# Reading a minibinder's interface with a rhodanese domain

Let's begin with a tryptophan. It sits beside a tyrosine in a loop of our target, a rhodanese domain-containing protein, and offers a broad aromatic surface in a site that also holds glutamates and arginines. Its partner is a 91-residue minibinder. Every structure and every shift in binding here is a computational prediction, unconfirmed by measurement.

The target: MTYRRNLLPKHALQRLKENPQALFVDVRSEAEYKFVGYPENSVLIPWTDEPYWEPKPEKFSEAVRKKLESYEDIYETEIILICRSGYRSNEALKCLESEGFKHVSHVASGFEGDLDEDDQRGNLNGWRHDGMPWSQS

The starting binder: MSKNKTYILEVTFEDSKGEENSVPVPFVASSAEAAKKKLKKALKSSLRIIIMSLIMKEGVDPNRNGELKITGIEKLEEVESSKPDDYDPFD

Each trial makes one substitution in the template, our best binder so far. A substitution carries forward only if it improves on that template.

## 1. Lys83Pro

Lys83Pro probably leaves the binder holding less tightly, the prediction says. This loop lysine rests against the target's Pro55 and forms a salt bridge with its Glu91. Proline removes the charge and constrains the backbone, either of which could hurt, though the variant yields no reliable pose to inspect.

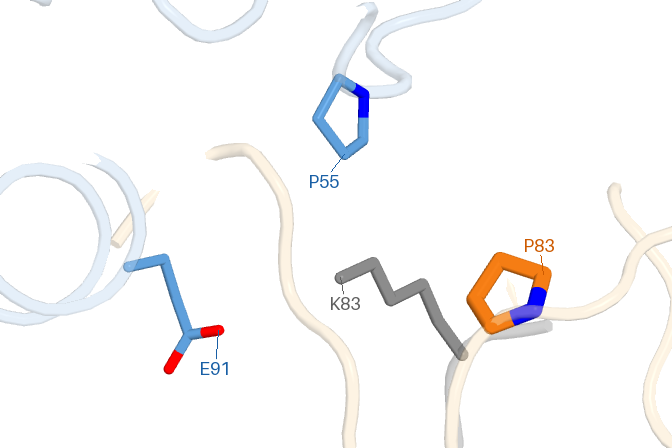
Lys83Pro, with the old side chain in gray, the new one in orange, and target Pro55 and Glu91 in blue. In every panel, a dashed line is a polar contact in that particular model; the discussion ignores those that don't recur across predictions.

## 2. Lys57Gln

If the binder takes on Lys57Gln, its engagement is expected to suffer. From the second helix, Lys57 packs against target Glu30 and Ala31 and pairs its charge with Glu30 and Glu50. The new contacts are uncertain, but neutral glutamine cannot replace those salt bridges.

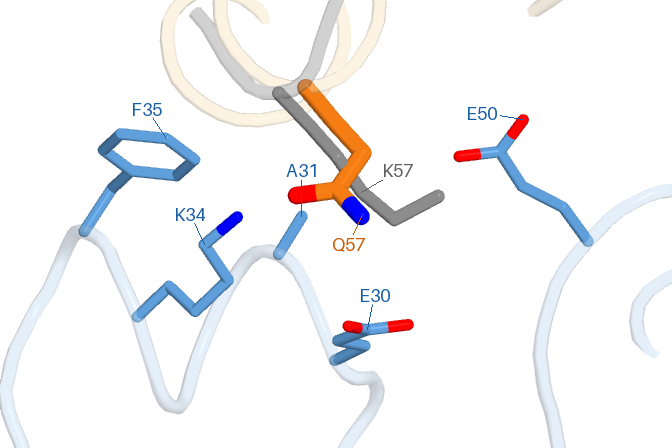
Lys57Gln with target Glu30, Ala31, Phe35 and Glu50.

## 3. Ser81Tyr

Here's what Ser81Tyr does: it lowers predicted affinity. This loop serine hydrogen-bonds to target Glu54. Tyrosine's placement is unresolved, but its hydroxyl sits beyond a bulky ring, perhaps too far out to keep that bond.

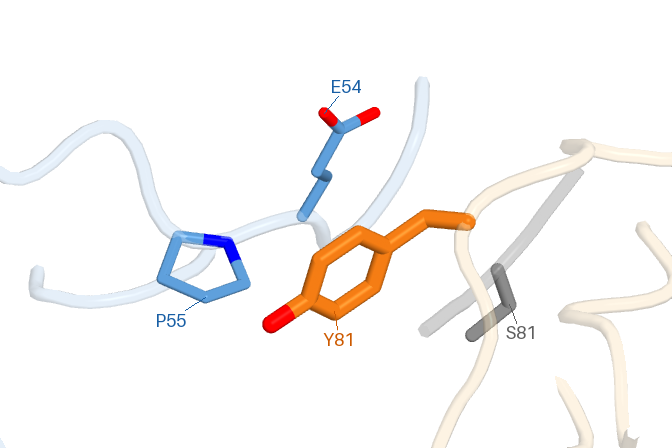
Ser81Tyr with target Glu54 and Pro55.

## 4. Ser46Trp

Against the template, Ser46Trp is predicted to lose on binding. In the second helix, Ser46 touches and hydrogen-bonds to target Arg121, and shares a backbone hydrogen bond with target Arg84. Tryptophan may be too large here, although we have no dependable pose to check.

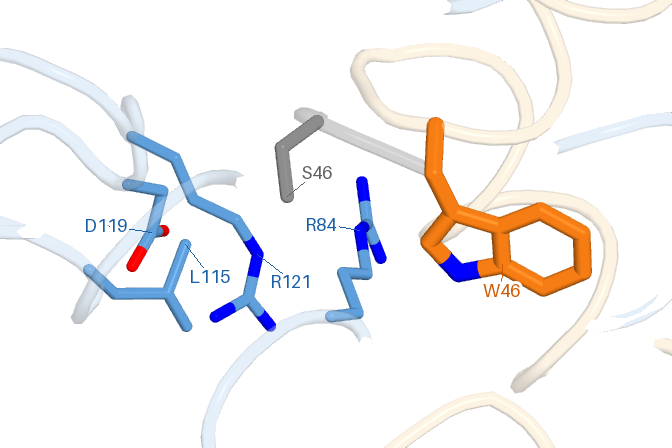
Ser46Trp laid onto the template's pose, with target Arg84, Asp119 and Arg121.

## 5. Ser81Asn

Against the target, Ser81Asn makes for a worse predicted binder. Asparagine can hydrogen-bond, but where it settles is unclear. Since tyrosine also loses, the loop's bond to target Glu54 may depend on serine's short reach.

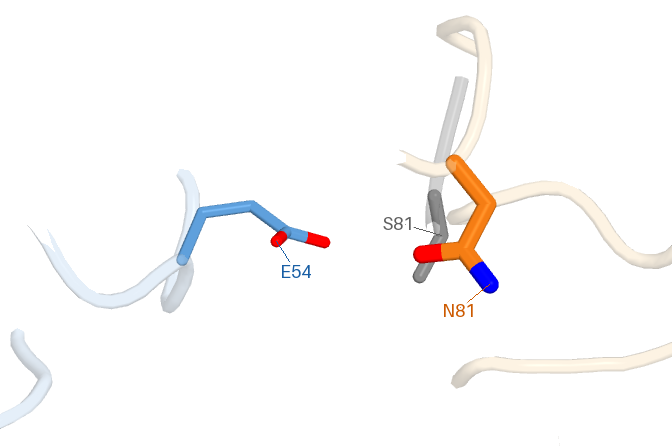
Ser81Asn laid onto the template's pose, with target Glu54.

## 6. Ser46Thr

Ser46Thr is expected to leave the binder attached less tightly. Threonine keeps the hydroxyl and adds only a methyl group, yet no trustworthy arrangement emerges. Taken with tryptophan, this suggests little spare room where the helix meets target Arg84 and Arg121.

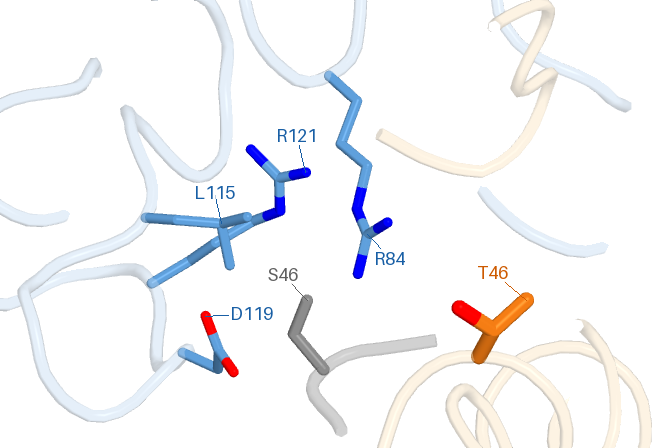
Ser46Thr laid onto the template's pose, with target Arg84, Asp119 and Arg121.

## 7. Pro26Ala

If the binder takes on Pro26Ala, its modelled engagement is impaired. Pro26, in the second strand, lies against our opening tryptophan, target Trp53. Proline rings often sit well on aromatic faces, and alanine presumably offers too little surface, though its own contacts are undetermined.

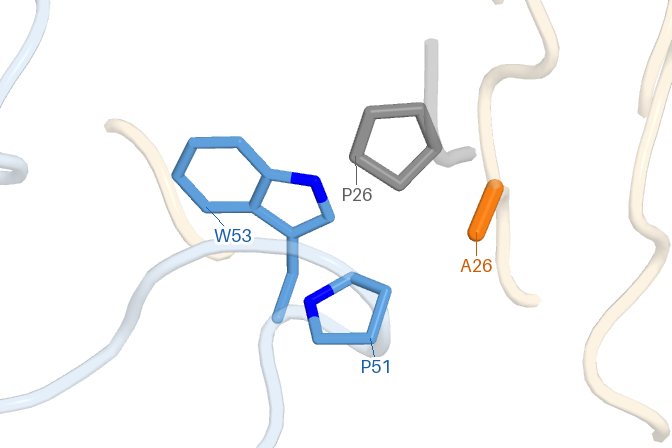
Pro26Ala with target Pro51 and Trp53.

## 8. Glu58Gln

Here's what Glu58Gln does: it raises predicted affinity. Glu58, in the second helix, puts a negative charge near target Glu50. Glutamine makes no lasting target contact, so the benefit plausibly comes from removing repulsion. Elsewhere, binder Asp91 gains a backbone hydrogen bond with target Ser85, while binder Ser46 loses its bond to target Arg121. Gln58 joins the template.

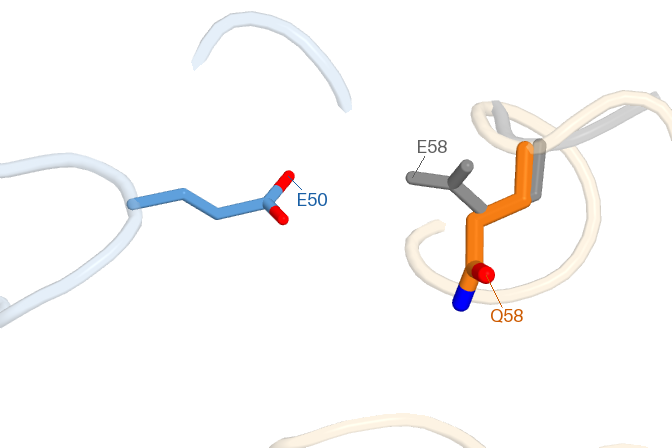
Glu58Gln with target Glu50.

## 9. Ile50Phe

Against the template, Ile50Phe loses heavily on predicted binding. Ile50 extends from the second helix to nestle against target Glu32 and Arg84, whose side chains offer nonpolar stretches as well as charges. A larger, rigid ring may not fit there, but the variant cannot be placed reliably.

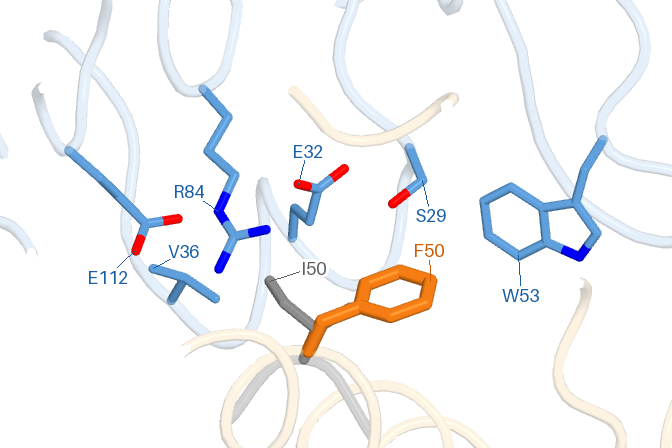
Ile50Phe with target Glu32, Val36, Trp53 and Arg84.

## 10. Ser53Ala

Ser53Ala makes for a better predicted binder. Both side chains meet target Ala31 from the second helix. Alanine favors helices and suits a nonpolar neighbor, which may explain the gain. A salt bridge also appears between binder Asp88 and target Arg121. We keep Ala53.

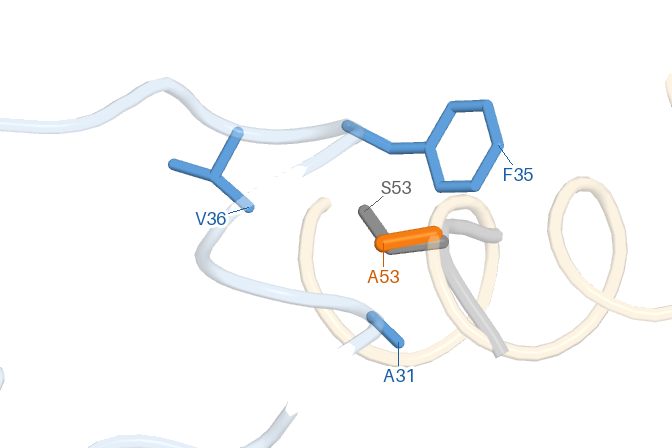
Ser53Ala with target Ala31, Phe35 and Val36.

## 11. Phe90Asp

Phe90Asp is predicted to leave the binder holding far less tightly. In the terminal loop, Phe90 leans on target Trp53 and shares a backbone hydrogen bond with target Arg88. Aspartate gives no convincing pose, and the likely cost is trading aromatic packing for a small, charged group.

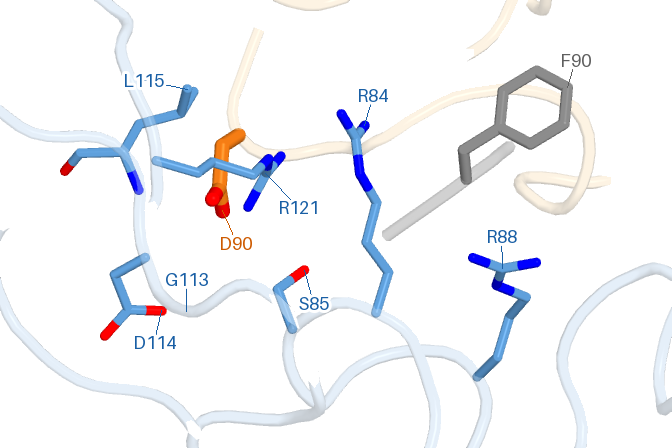
Phe90Asp laid onto the template's pose, with target Arg84, Ser85, Arg88 and Arg121.

## 12. Thr6Leu

If the binder takes on Thr6Leu, we expect enhanced engagement. In the current template, this first-strand threonine only grazes target Tyr52. Leucine, longer and nonpolar, packs against that tyrosine, and binder Val79 picks up contact with it too. Better coverage of the ring seems to help, and Leu6 carries forward.

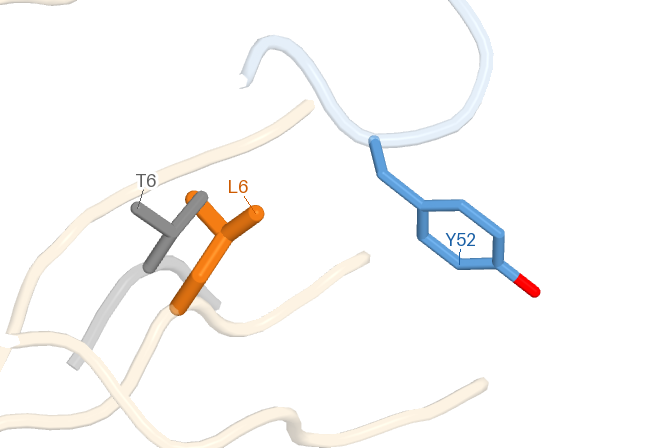
Thr6Leu with target Tyr52.

## 13. Asp88His

Here's what Asp88His does: it lowers computed affinity. By now, this loop aspartate only brushes target Arg84 and Arg121. Histidine holds no consistent contact, and binder Asp91 loses a hydrogen bond to target Ser85. Even a loosely placed negative charge may be useful near these arginines.

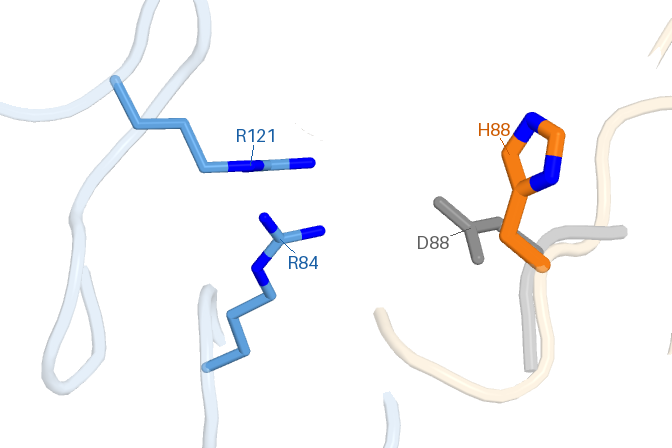
Asp88His with target Arg84 and Arg121.

## 14. Leu47Asp

Against the template, Leu47Asp wins on predicted binding. From the second helix, leucine hardly reaches target Arg84, whereas aspartate forms a salt bridge with it. Nearby, binder Lys44 gains a backbone hydrogen bond with target Gln120, and target Asp119 gains packing from binder Ser45 and a backbone bond with binder Ser46. The charge pair may settle this whole stretch. Asp47 enters the template.

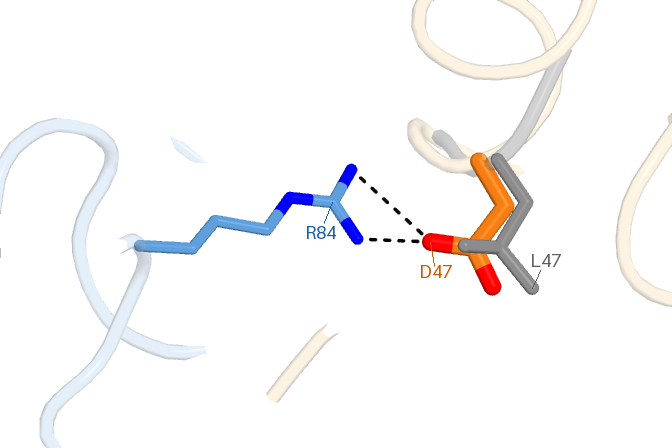
Leu47Asp with target Arg84.

## 15. Leu54Tyr

Leu54Tyr makes for a far worse predicted binder. Leu54, in the second helix, fits against target Glu50 and Trp53. Tyrosine's longer, polar-tipped side chain may crowd that loop, though without a credible pose this remains an inference.

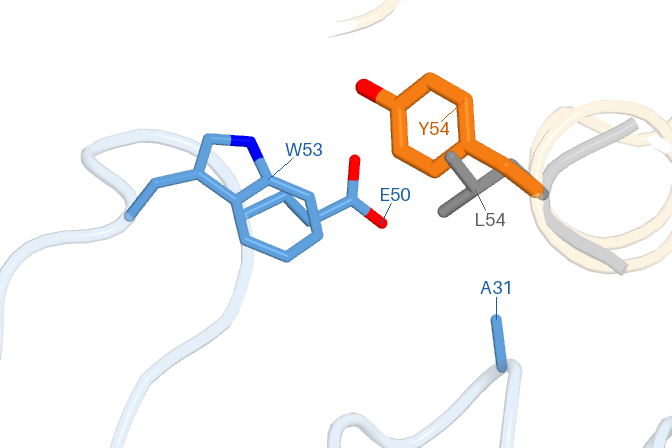
Leu54Tyr with target Ala31, Glu50 and Trp53.

## 16. Leu6Phe

Leu6Phe probably loosens binding, according to the prediction. The first-strand side chain shifts from target Tyr52 to Trp53 and Glu54. Meanwhile, binder Glu77 loses its packing and hydrogen bond with Tyr52, and binder Leu54 loses touch with target Glu50. The ring apparently disturbs more than it adds, so Leu6 stays.

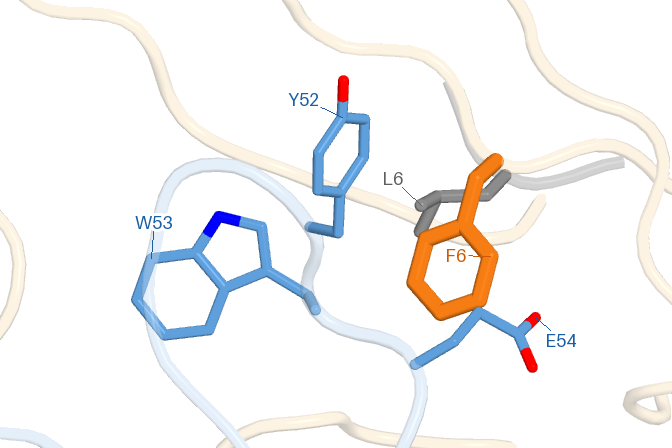
Leu6Phe with target Tyr52, Trp53 and Glu54.

## 17. Met56Val

If the binder takes on Met56Val, its engagement is expected to weaken. Either side chain contacts target Phe35 from the second helix, so the local contacts don't explain the result. Valine's shorter reach or poorer helix preference may matter, and binder Ser46 loses a hydrogen bond to the backbone of target Arg121.

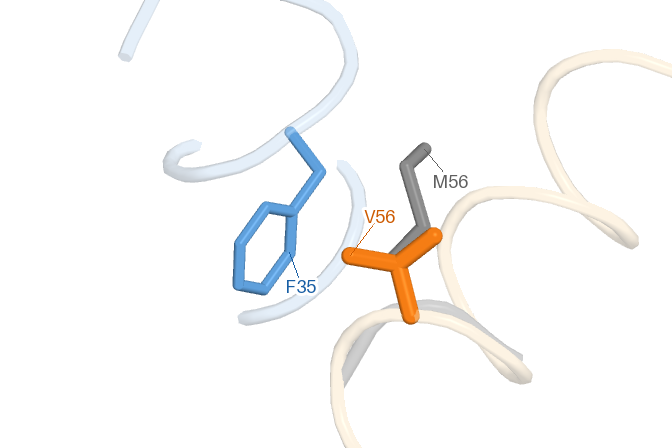
Met56Val with target Phe35.

## 18. Asp91Pro

Here's what Asp91Pro does: it sharply lowers predicted affinity. The binder's terminal aspartate hydrogen-bonds with target Ser85 and Tyr87, rests on that tyrosine, and forms a salt bridge with target Arg121. Proline keeps the tyrosine packing but gives up those polar links, and binder Lys44 and Ser46 lose bonds to target Gln120 and Arg121, respectively. Proline's new packing and backbone bond with target Arg88 apparently cannot compensate, even with a new backbone bond between binder Phe90 and target Arg84.

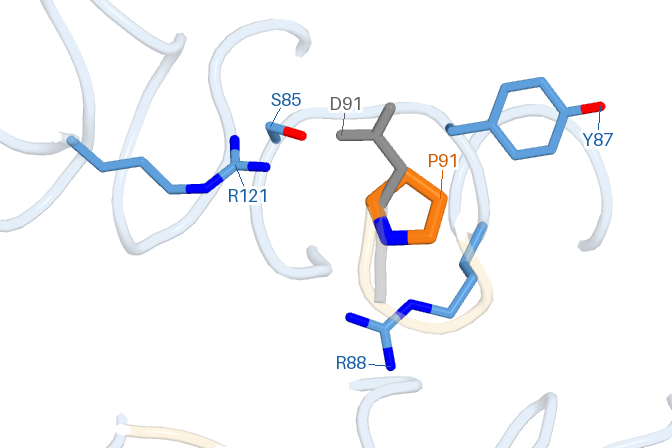
Asp91Pro with target Ser85, Tyr87, Arg88 and Arg121.

## What this target wants

The best design of the series carries Thr6Leu, Leu47Asp, Ser53Ala and Glu58Gln. It ranks far above the start in predicted binding, and its interface is modelled with confidence.

Its sequence: MSKNKLYILEVTFEDSKGEENSVPVPFVASSAEAAKKKLKKALKSSDRIIIMALIMKQGVDPNRNGELKITGIEKLEEVESSKPDDYDPFD

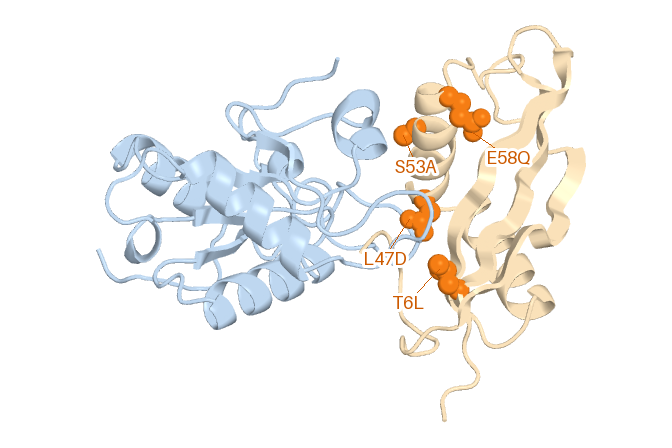
The final complex, with the target in pale blue, the binder in pale orange, and side chains that differ from the start as orange spheres.

The predictions favor a binder whose second helix fits closely: serine at 46, alanine at 53, and aliphatic Ile50 and Leu54, with Met56 reaching target Phe35. They also favor nonpolar cover for the target's aromatic loop, with binder Pro26, Leu54 and Phe90 on Trp53, and binder Leu6 on Tyr52.

Around that packing, they favor complementary charges. Binder Lys57 and Lys83 meet target glutamates, binder Asp47, Asp88 and Asp91 lie near target arginines, and neutral glutamine at 58 avoids opposing target Glu50. At binder position 81, serine outranks the larger residues tried.

The predictions argue against removing those charge pairs or enlarging the serines at 46 and 81. Above all, they warn against aromatic bulk at 50 or 54, and against giving up the phenylalanine and aspartate that end the binder's chain.